Mutating a minibinder against a PemK/MazF family toxin

The starting design was a 93-residue minibinder against a type II toxin-antitoxin system PemK/MazF family toxin from Ferruginivarius sediminum. All structures and binding effects described here were computed, and none was measured.

Target sequence: MIYREWDIVVVPFPFADQNRSKRRPALVISPPALTERYGLYWLLQITSAKNHGWADDVPIEDMNAAGLPAPSVVRIPKLATVDEPVILDRKGRLAERDREAVAKVLLRYWPIANRV

Starting binder sequence: HKSLAEVKALAKKAKTLSDLLEVSALLLDLAAEDPGNKEIDNLVFDMQRRLTQLAPQGDYEDDYEEYRKAAGDSFLGPEVSSDAAARWIGAAQ

Structure prediction before any mutation:
């Protein structure tokens, strides 16, 4: 398994916005069982904080740990399932307090299998 | 523990993103208990297609340029490059 839960990665295209030529950061939140058995990842969109306006956007507080050079948010409802080859790079990994903030919002949407 | 029959019934009733994620988690548990069961595998992929189709759409404007301005062209890579041959579950099915 190349990428782990809480990794910040770069993807070219899965978030169905039809801008297939641009790359963007994303957060890995898939449980190990999905990846190890099926080679799949669940990704949440990350976007610039200047695009903030969705009710459940979670600001990333520790930008250095995430490897992000500008203020960013995790856009919790924008989930995509992708194959491993879609992921082009790894920039960092969320710090513990940012994981806690994301997980708190995630509980309103989904069971998170990583709690087993 | 829910049986495969119970999880299939939940999958048929599932309507929300939360429902589909819950069913996916239950299927992963069943897959771990019965490895190689192709019916379970097919249901997992079906749930991923439904998840992708249900997820909210949004615009992606300005985030590429924001990162490029902050860290240069190499941070995210080429703007026009998207040709990594990837199976997008919702698009490939």
């Amino acid at each position: 398994m190349i990428y782990r839960e809480w990794d910040i990665v770069v993807v070219p295209f899965p978030f169905a916005d039809q801008n297939r030529s641009k790359r963007r950061p994303a957060l890995v939140i898939s449980p190990p069982a999905l990846t190890e058995r099926y080679g799949l990842y669940w990704l949440l969109q990350i976007t610039s904080a200047k695009n903030h306006g969705w009710a459940d956007d979670v600001p990333i507080e520790d930008m250095n740990a995430a490897g992000l050079p500008a203020p960013s948010v995790v856009r919790i409802p924008k989930l995509a399932t992708v194959d491993e080859p879609v992921i082009l790079d790894r920039k960092g990994r969320l710090a513990e307090r940012d994981r806690e903030a994301v997980a708190k919002v995630l509980l309103r949407y989904w069971p998170i299998a990583n709690r087993v | 523990h829910k049986s495969l029959a119970e999880v299939k019934a939940l999958a048929k009733k599932a309507k929300t993103l939360s429902d589909l994620l819950e069913v996916s988690a239950l299927l992963l548990d069943l897959a771990a208990e019965d490895p190689g069961n192709k019916e379970i595998d097919n249901l997992v992929f079906d749930m991923q297609r439904r998840l992708t189709q249900l997820a909210p759409q949004g615009d992606y404007e300005d985030d590429y340029e924001e990162y490029r301005k902050a860290a240069g062209d190499s941070f995210l890579g080429p703007e026009v490059s998207s040709d990594a041959a990837a199976r997008w579950i919702g698009a490939a099915q």

The binder's second and third helices lay against target Tyr38, Trp42, Leu79, Tyr109 and Trp110. Its fourth helix met target Thr47 and Pro69, the following loop ran along target Ser21 to Arg24, and its tail reached target Pro14 and Thr81. In each round, a script made mutations in the working design, the best binder so far, which stayed in place unless a variant beat it.

Round 1. The mutations were p.Leu17Arg/p.Ala55Glu/p.Phe75Leu. Binder Leu17 had rested on target Tyr109, Ala55 had grazed target Pro77 and Leu79, and Phe75 had covered target Gly67 to Pro69 and Lys91. Carrying these changes, the modelled complex appeared far less stable than the working design's. No reliable pose emerged, so any explanation is tentative, but new charges beside nonpolar surfaces may have been costly.

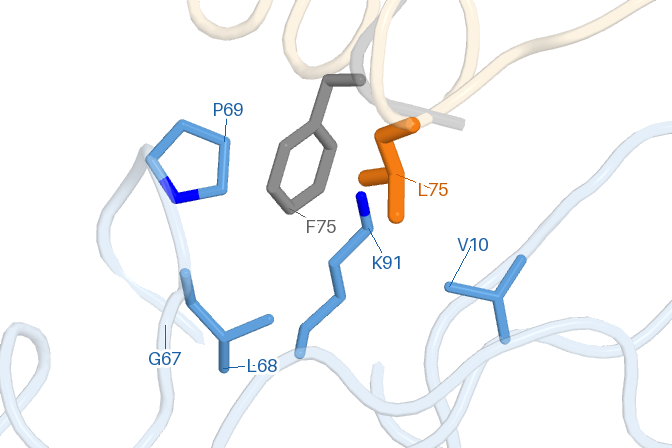
Binder p.Phe75Leu near target Leu68, Pro69 and Lys91, with the old side chain gray, the new one orange and target residues blue. Dashes in these pictures mark polar contacts in a single prediction; the text follows the consensus of the predictions, so the two can differ.

Round 2. In p.Ile40Glu/p.Tyr60Asn/p.Ala70Arg, binder Ile40 had brushed target Tyr38, Tyr60 had leaned on target Arg24, and Ala70 had sat against target Pro69. With these mutations, the binder was predicted to bind far less avidly. It could not be placed with confidence; perhaps arginine was too long for the space against the proline.

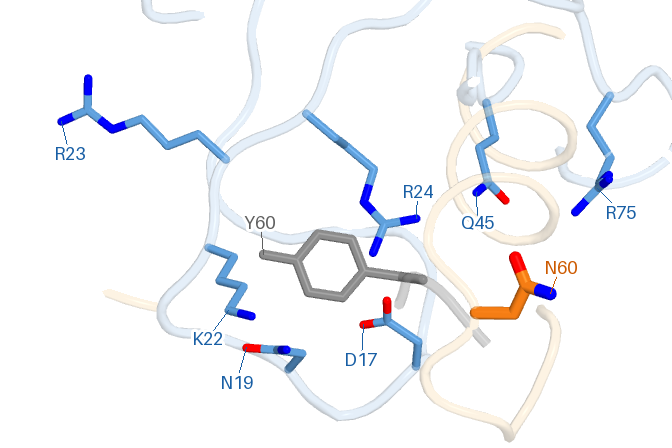
Binder p.Tyr60Asn near target Lys22, Arg23 and Arg24.

Round 3. Next came p.Asp41Ile/p.Leu51Lys/p.Asp63Tyr. Binder Asp41 and Asp63 had hydrogen-bonded to target Tyr38 and Thr47 respectively, while Leu51 had packed against target Trp42 and Leu79. All told, the variant was predicted to bind much more weakly. Its pose was uncertain, and either removing the aspartates or putting lysine in a greasy patch could have been responsible.

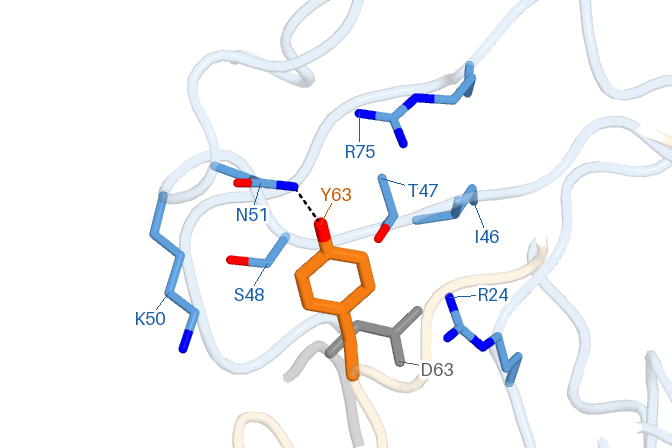
Binder p.Asp63Tyr near target Arg24, Thr47 and Ser48.

Round 4. Before p.Glu22Phe/p.Leu51Met/p.Trp88Glu, binder Glu22 had lacked a steady contact, Leu51 had met target Trp42 and Leu79, and Trp88 had covered target Pro14, Ala80 and Val82. The computed binding call was essentially unchanged. Binder Met51, still hydrophobic, kept leucine's partners, and Phe22 grazed target Pro111. Binder Glu88 touched target Pro12 and formed a salt bridge with target Arg23, possibly offsetting the lost ring.

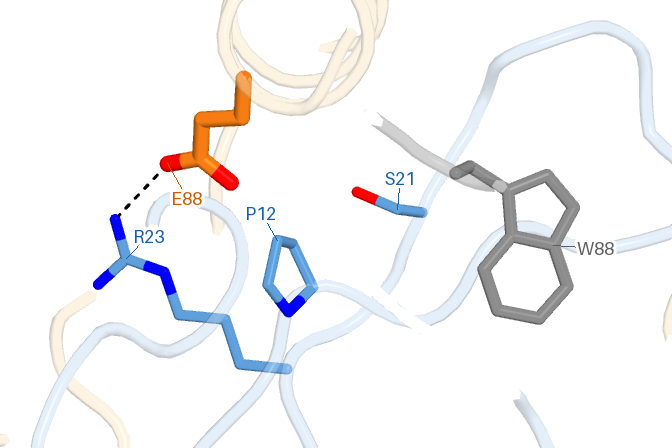
Binder p.Trp88Glu near target Pro12, Ser21 and Arg23.

Round 5. The set p.Asp63Trp/p.Ser81Trp/p.Trp88Phe altered binder Asp63, bonded to target Thr47; Ser81, just touching target Ser21; and Trp88, on target Pro14, Ala80 and Val82. In the prediction, it appeared to impair binding severely, leaving no dependable pose. As in round 3, a bulky ring had replaced binder Asp63, making that position a suspect.

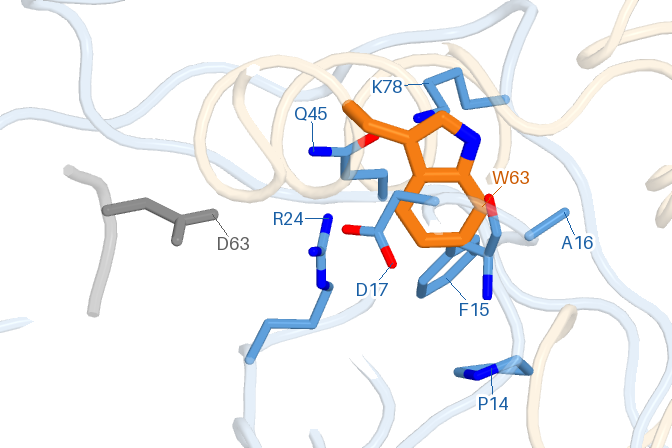
Binder p.Asp63Trp near target Arg24, Gln45 and Lys78.

Round 6. In p.Tyr60Asp/p.Arg87Ala/p.Ile89Phe, binder Tyr60 had lain on target Arg24, Arg87 had skimmed target Val82, Asp83 and Val86, and Ile89 had packed on target Leu40 and Thr81. Carrying these mutations, the modelled complex appeared about as stable as before. Binder Phe89 kept isoleucine's partners, while Asp60 held no steady contact. The tyrosine therefore seemed dispensable, and its loss alone was unlikely to explain round 2.

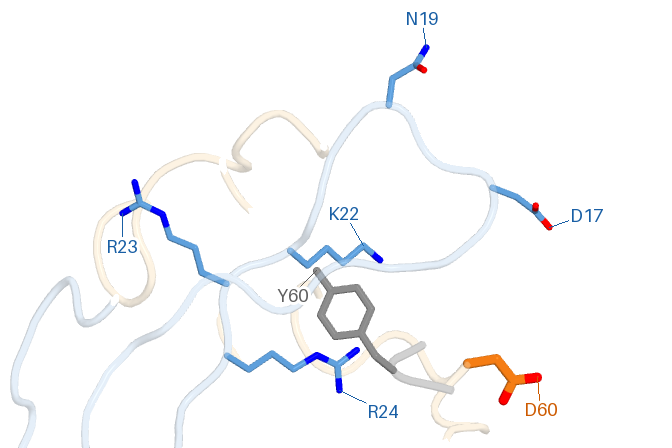
Binder p.Tyr60Asp near target Lys22, Arg23 and Arg24.

Round 7. The mutations were p.Glu79His/p.Ala85Ile/p.Ala86Leu. Binder Glu79 had rested against target Lys22, and neither alanine, both in the fifth helix, had a persistent contact. With them changed, the binder was expected to bind far less avidly. No trustworthy pose resulted, and the earlier contacts offered little explanation beyond a lost negative charge beside a lysine.

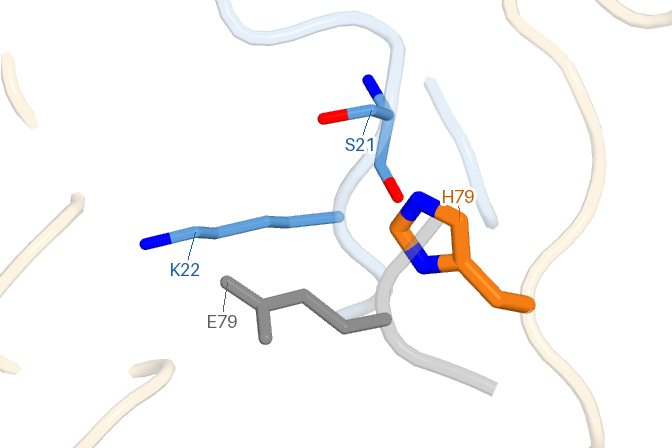
Binder p.Glu79His near target Ser21 and Lys22.

Round 8. Before p.Gln57Trp/p.Glu66Tyr/p.Ala91Tyr, binder loop residues Gln57 and Ala91 had no steady partners, and Glu66 had only skimmed target Ser48, Lys50 and Ala70. All told, the variant was predicted to bind more strongly, and it became the working design. Binder Trp57 nestled among target Arg24, Ala26, Leu43 to Gln45, Lys78 and Ala80, hydrogen-bonding to the Lys78 backbone. Binder Tyr66 packed on glutamate's former neighbours and bonded to the backbone of target Pro71; Tyr91 found no steady partner. Rings that both bury surface and donate a hydrogen bond plausibly drove the gain.

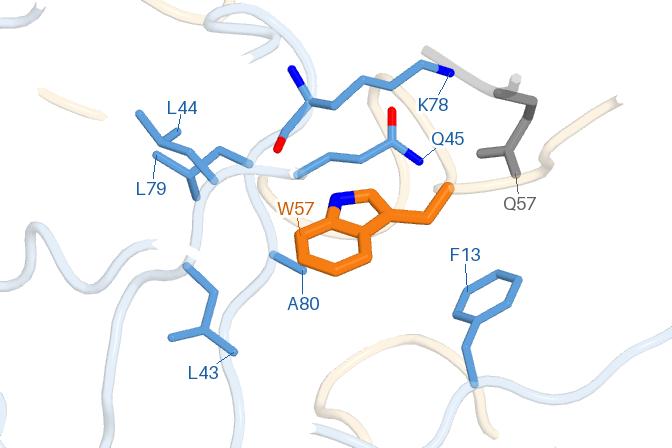
Binder p.Gln57Trp near target Leu43, Gln45, Lys78 and Ala80.

Round 9. In p.Phe75Tyr/p.Ser82Ala/p.Ala86Ser, binder Phe75 had covered target Leu68, Pro69 and Lys91, Ser82 had bonded to the backbone of target Gln18, and Ala86 had been unengaged. The predicted binding call was about the same. Binder Tyr75 gained a hydrogen bond to the backbone of target Gly67, and Ala82 paired backbones with target Asn19. A new hydrogen bond may gain little when it merely replaces one to water.

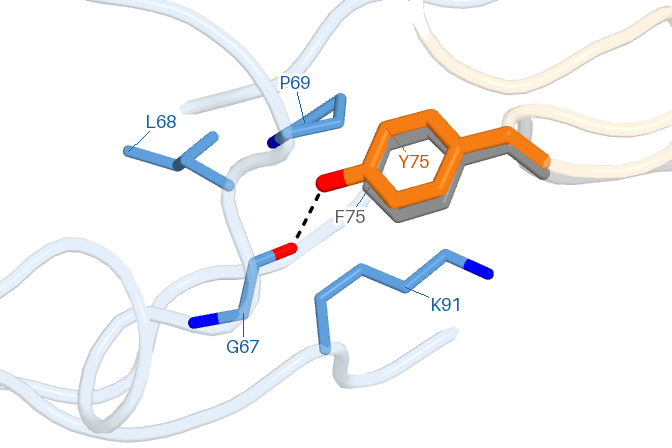
Binder p.Phe75Tyr near target Gly67, Leu68, Pro69 and Lys91.

Round 10. The set p.Asp62Met/p.Leu76Met/p.Trp88Tyr replaced binder Asp62, salt-bridged to target Lys22; Leu76, on target Val10, Arg23 and Arg24; and Trp88, on target Val11, Ala80, Val82 and Val86. It appeared to have little effect on predicted binding. The salt bridge vanished and binder Met76 retained only target Arg23. Binder Tyr88 kept much of the packing and bonded to the backbone of target Pro12, perhaps compensating.

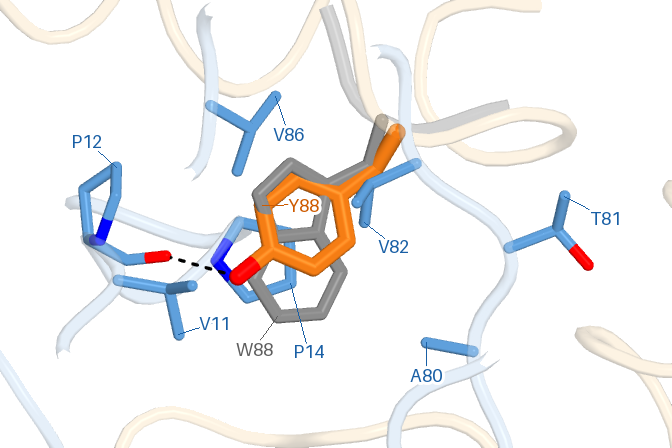
Binder p.Trp88Tyr near target Pro12, Pro14, Val82 and Val86.

Round 11. Before p.Ala25Phe/p.Ser74Asp/p.Ser82Ala, binder Ala25 had touched target Trp110, Ser74 had no lasting contact, and Ser82 had bonded to target Gln18. Carrying these mutations, the modelled complex appeared more stable, and the variant became the working design. Binder Phe25 reached from the second helix to target Pro31, Trp42, Trp110 and Asn114, Asp74 grazed target Lys91, and Ala82 again met target Asn19. Since Ala82 had brought no evident gain in round 9, filling the aromatic patch was the likeliest reason.

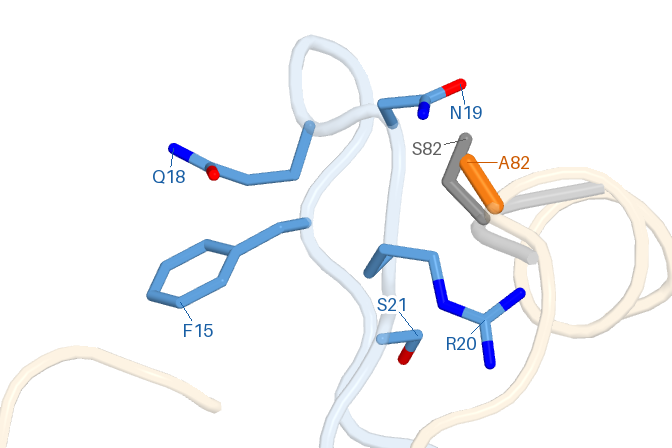
Binder p.Ser82Ala near target Gln18, Asn19 and Arg20.

Round 12. In p.Ala31Glu/p.Glu61Arg/p.Tyr67Gln, binder Ala31 had touched target Arg37, Glu61 had brushed target Asn51, and Tyr67 had packed on target Pro25 and Pro69 while bonding to target Ser72. With these changes, the binder was predicted to bind far less avidly. Binder Glu31 and Arg61 formed salt bridges with target Arg37 and Asp17 respectively. Binder Gln67 kept the serine bond but lost target Pro69, suggesting that ring packing mattered more than the added ion pairs.

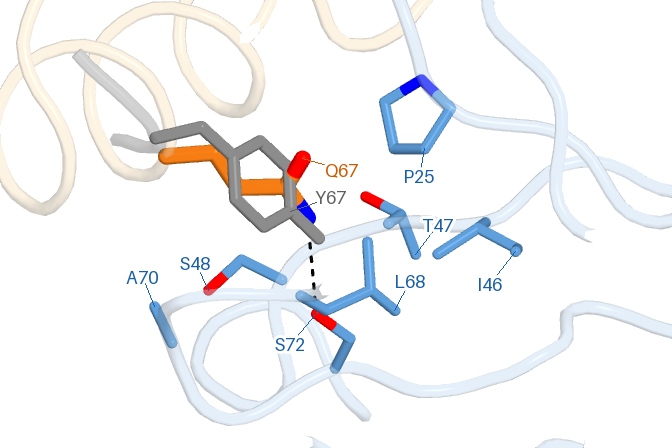
Binder p.Tyr67Gln near target Pro25, Leu68 and Ser72.

Round 13. The mutations were p.Asn42Ala/p.Phe75Tyr/p.Ala86Ser. Among these binder residues, only Phe75 had steady contacts, with target Gly67 to Pro69 and Lys91. All told, the variant was predicted to bind much as before. Binder Tyr75 again bonded to target Gly67 but left Leu68, possibly an even trade, and the other two stayed unengaged.

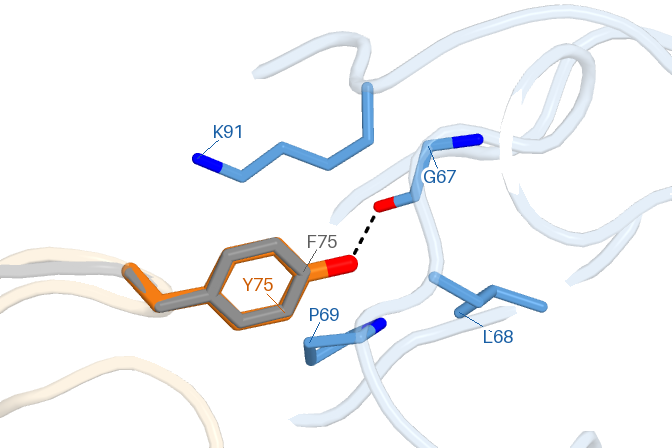
Binder p.Phe75Tyr beside target Gly67 to Pro69 and Lys91.

Round 14. Before p.Thr52Asn/p.Phe75Tyr/p.Asp83Lys, binder Thr52 had touched target Ala80 and bonded to the backbone of target Thr81, Phe75 had sat at target Pro69, and Asp83 had no steady partner. The computed binding call was again about level. Binder Asn52 preserved the bond, apparently an adequate polar substitute. Binder Tyr75 bonded to target Gly67, and Lys83 stayed unengaged.

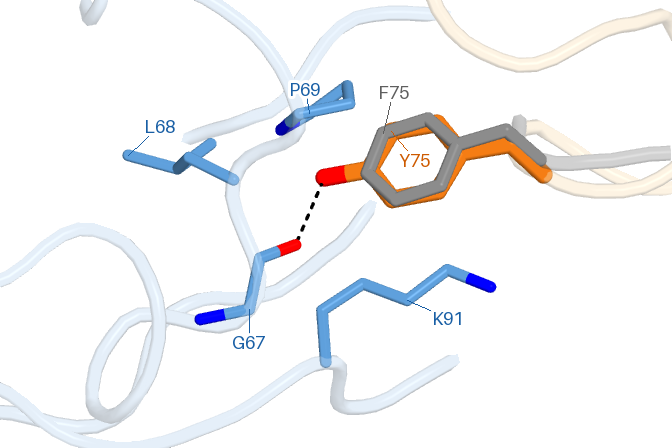
Binder p.Phe75Tyr with target Gly67, Leu68, Pro69 and Lys91.

Round 15. The set p.Thr52Asn/p.Phe75Tyr/p.Ala86Ser revisited binder Thr52, at target Ala80 and Thr81; Phe75, at target Pro69; and the unengaged Ala86. It appeared to leave predicted binding about the same. Binder Asn52 and Tyr75 repeated their hydrogen bonds, while contacts around target Lys22 and Arg23 shifted, suggesting some play in the binder's loop.

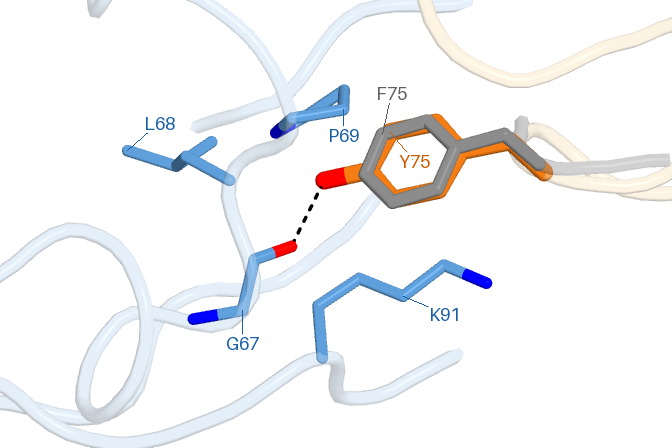
Binder p.Phe75Tyr alongside target Gly67, Pro69 and Lys91.

Round 16. In p.Asp41Asn/p.Leu51Lys/p.Gln93Leu, binder Asp41 had bonded to target Tyr38, Leu51 had packed on target Trp42 and Leu79, and Gln93 had grazed target Ala16. Carrying these mutations, the modelled complex appeared far less stable, with no convincing pose. Methionine had been tolerated at binder position 51, so burying lysine's charge was a plausible cause, although both lysine variants also lost Asp41.

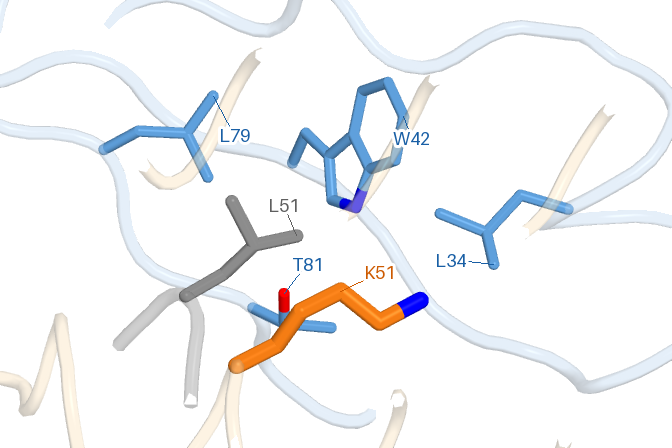
Binder p.Leu51Lys near target Leu34, Trp42, Leu79 and Thr81.

Round 17. The mutations were p.Trp57Gln/p.Ser81Glu/p.Tyr91Ala. Binder Trp57 had filled the site by target Leu43 and Lys78, Ser81 had skimmed target Asn19 to Ser21, and Tyr91 had by now settled on target Pro14 and Phe15. With these changes, the binder was expected to bind less avidly. Binder Gln57 only brushed target Ala16, Glu81 grazed target Ser21, and Ala91 lost contact. This supported the value of the removed rings without separating their contributions.

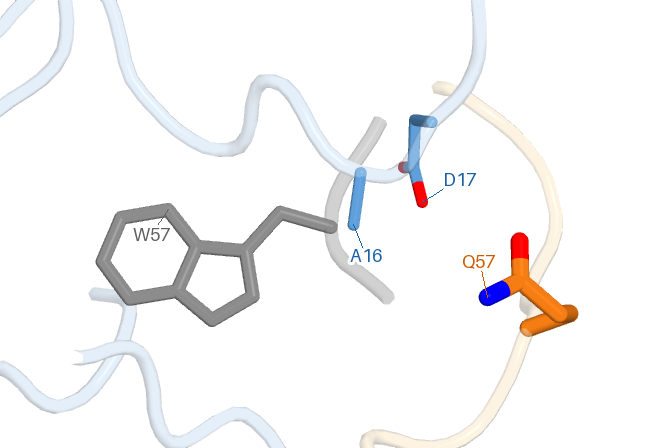
Binder p.Trp57Gln near target Ala16 and Asp17.

Round 18. Before p.Gln48His/p.Asp59Glu/p.Ser81Thr, binder Gln48 had hydrogen-bonded to target Trp42 and Thr81, Asp59 had brushed target Phe13 and Lys78, and Ser81 had skimmed target Asn19 to Ser21. All told, the variant was predicted to bind more weakly. Binder His48 added packing on target Leu34 and Leu40 but lost the bond to target Thr81, and Glu59 leaned on target Phe13. Glutamine's amide may have bridged its partners better than a rigid ring could.

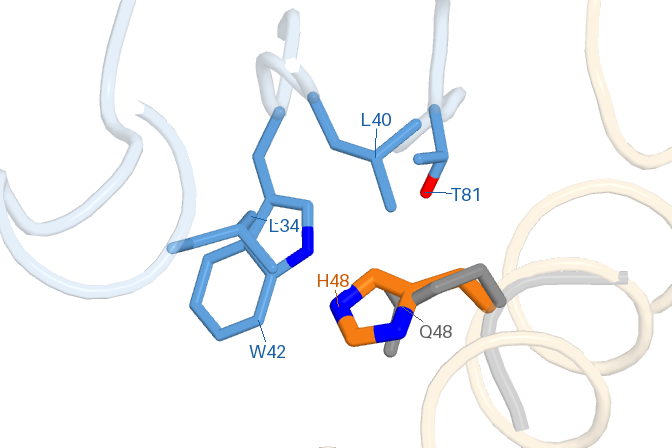
Binder p.Gln48His near target Leu34, Leu40, Trp42 and Thr81.

Round 19. In p.Leu28Lys/p.Asp59Gln/p.Glu61Gln, binder Leu28 had packed against target Ala33, Leu34 and Tyr38, while Asp59 had just touched target Phe13 and Lys78, and Glu61 target Asn51. The predicted binding call was greatly weakened. No secure pose emerged, but a charge replacing a well-packed leucine seemed the likeliest cause.

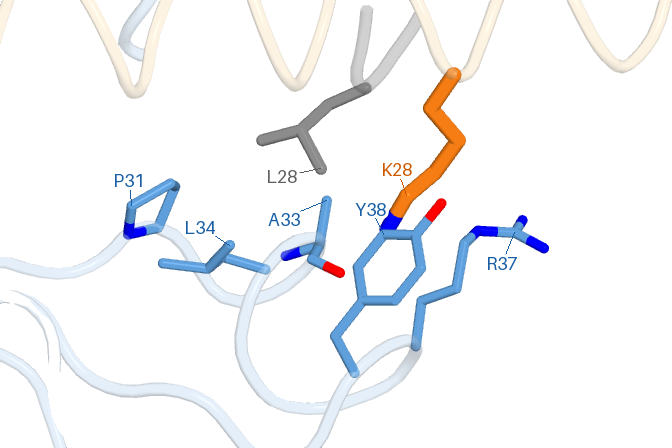
Binder p.Leu28Lys near target Ala33, Leu34 and Tyr38.

The best design overall came from round 11 and carried p.Ala25Phe/p.Gln57Trp/p.Glu66Tyr/p.Ser74Asp/p.Ser82Ala/p.Ala91Tyr. It was predicted to bind far better than the starting design, with a confidently modelled interface.

Final binder sequence: HKSLAEVKALAKKAKTLSDLLEVSFLLLDLAAEDPGNKEIDNLVFDMQRRLTQLAPWGDYEDDYEYYRKAAGDDFLGPEVSADAAARWIGYAQ

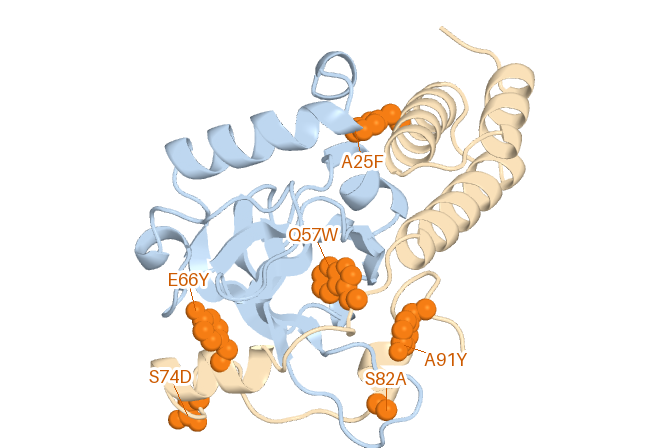
The whole final complex, with the target pale blue, the binder pale orange and side chains that differ from the start as orange spheres.

Mutations always came in groups, so preferences at single positions remain inferences. The predictions favored large aromatic side chains where the target offered room: binder Phe25 against target Trp42 and Trp110, Trp57 by target Leu43 and Lys78, and Tyr66 beside target Pro71. They also favored keeping binder Tyr67 on target Pro25 and Pro69, and phenylalanine or tyrosine at binder position 75.

Hydrophobic side chains suited binder position 28, against target Leu34 and Tyr38, and position 51, against target Trp42 and Leu79. Among polar contacts, the predictions favored retaining binder Asp41, Gln48 and Asp63, bonded respectively to target Tyr38, the Trp42 and Thr81 pair, and Thr47. Binder positions 52, 60, 88 and 89 tolerated some substitution. The predictions argued against charges in nonpolar patches, bulky rings at binder position 63, and giving up the ring at binder position 67 in exchange for salt bridges elsewhere.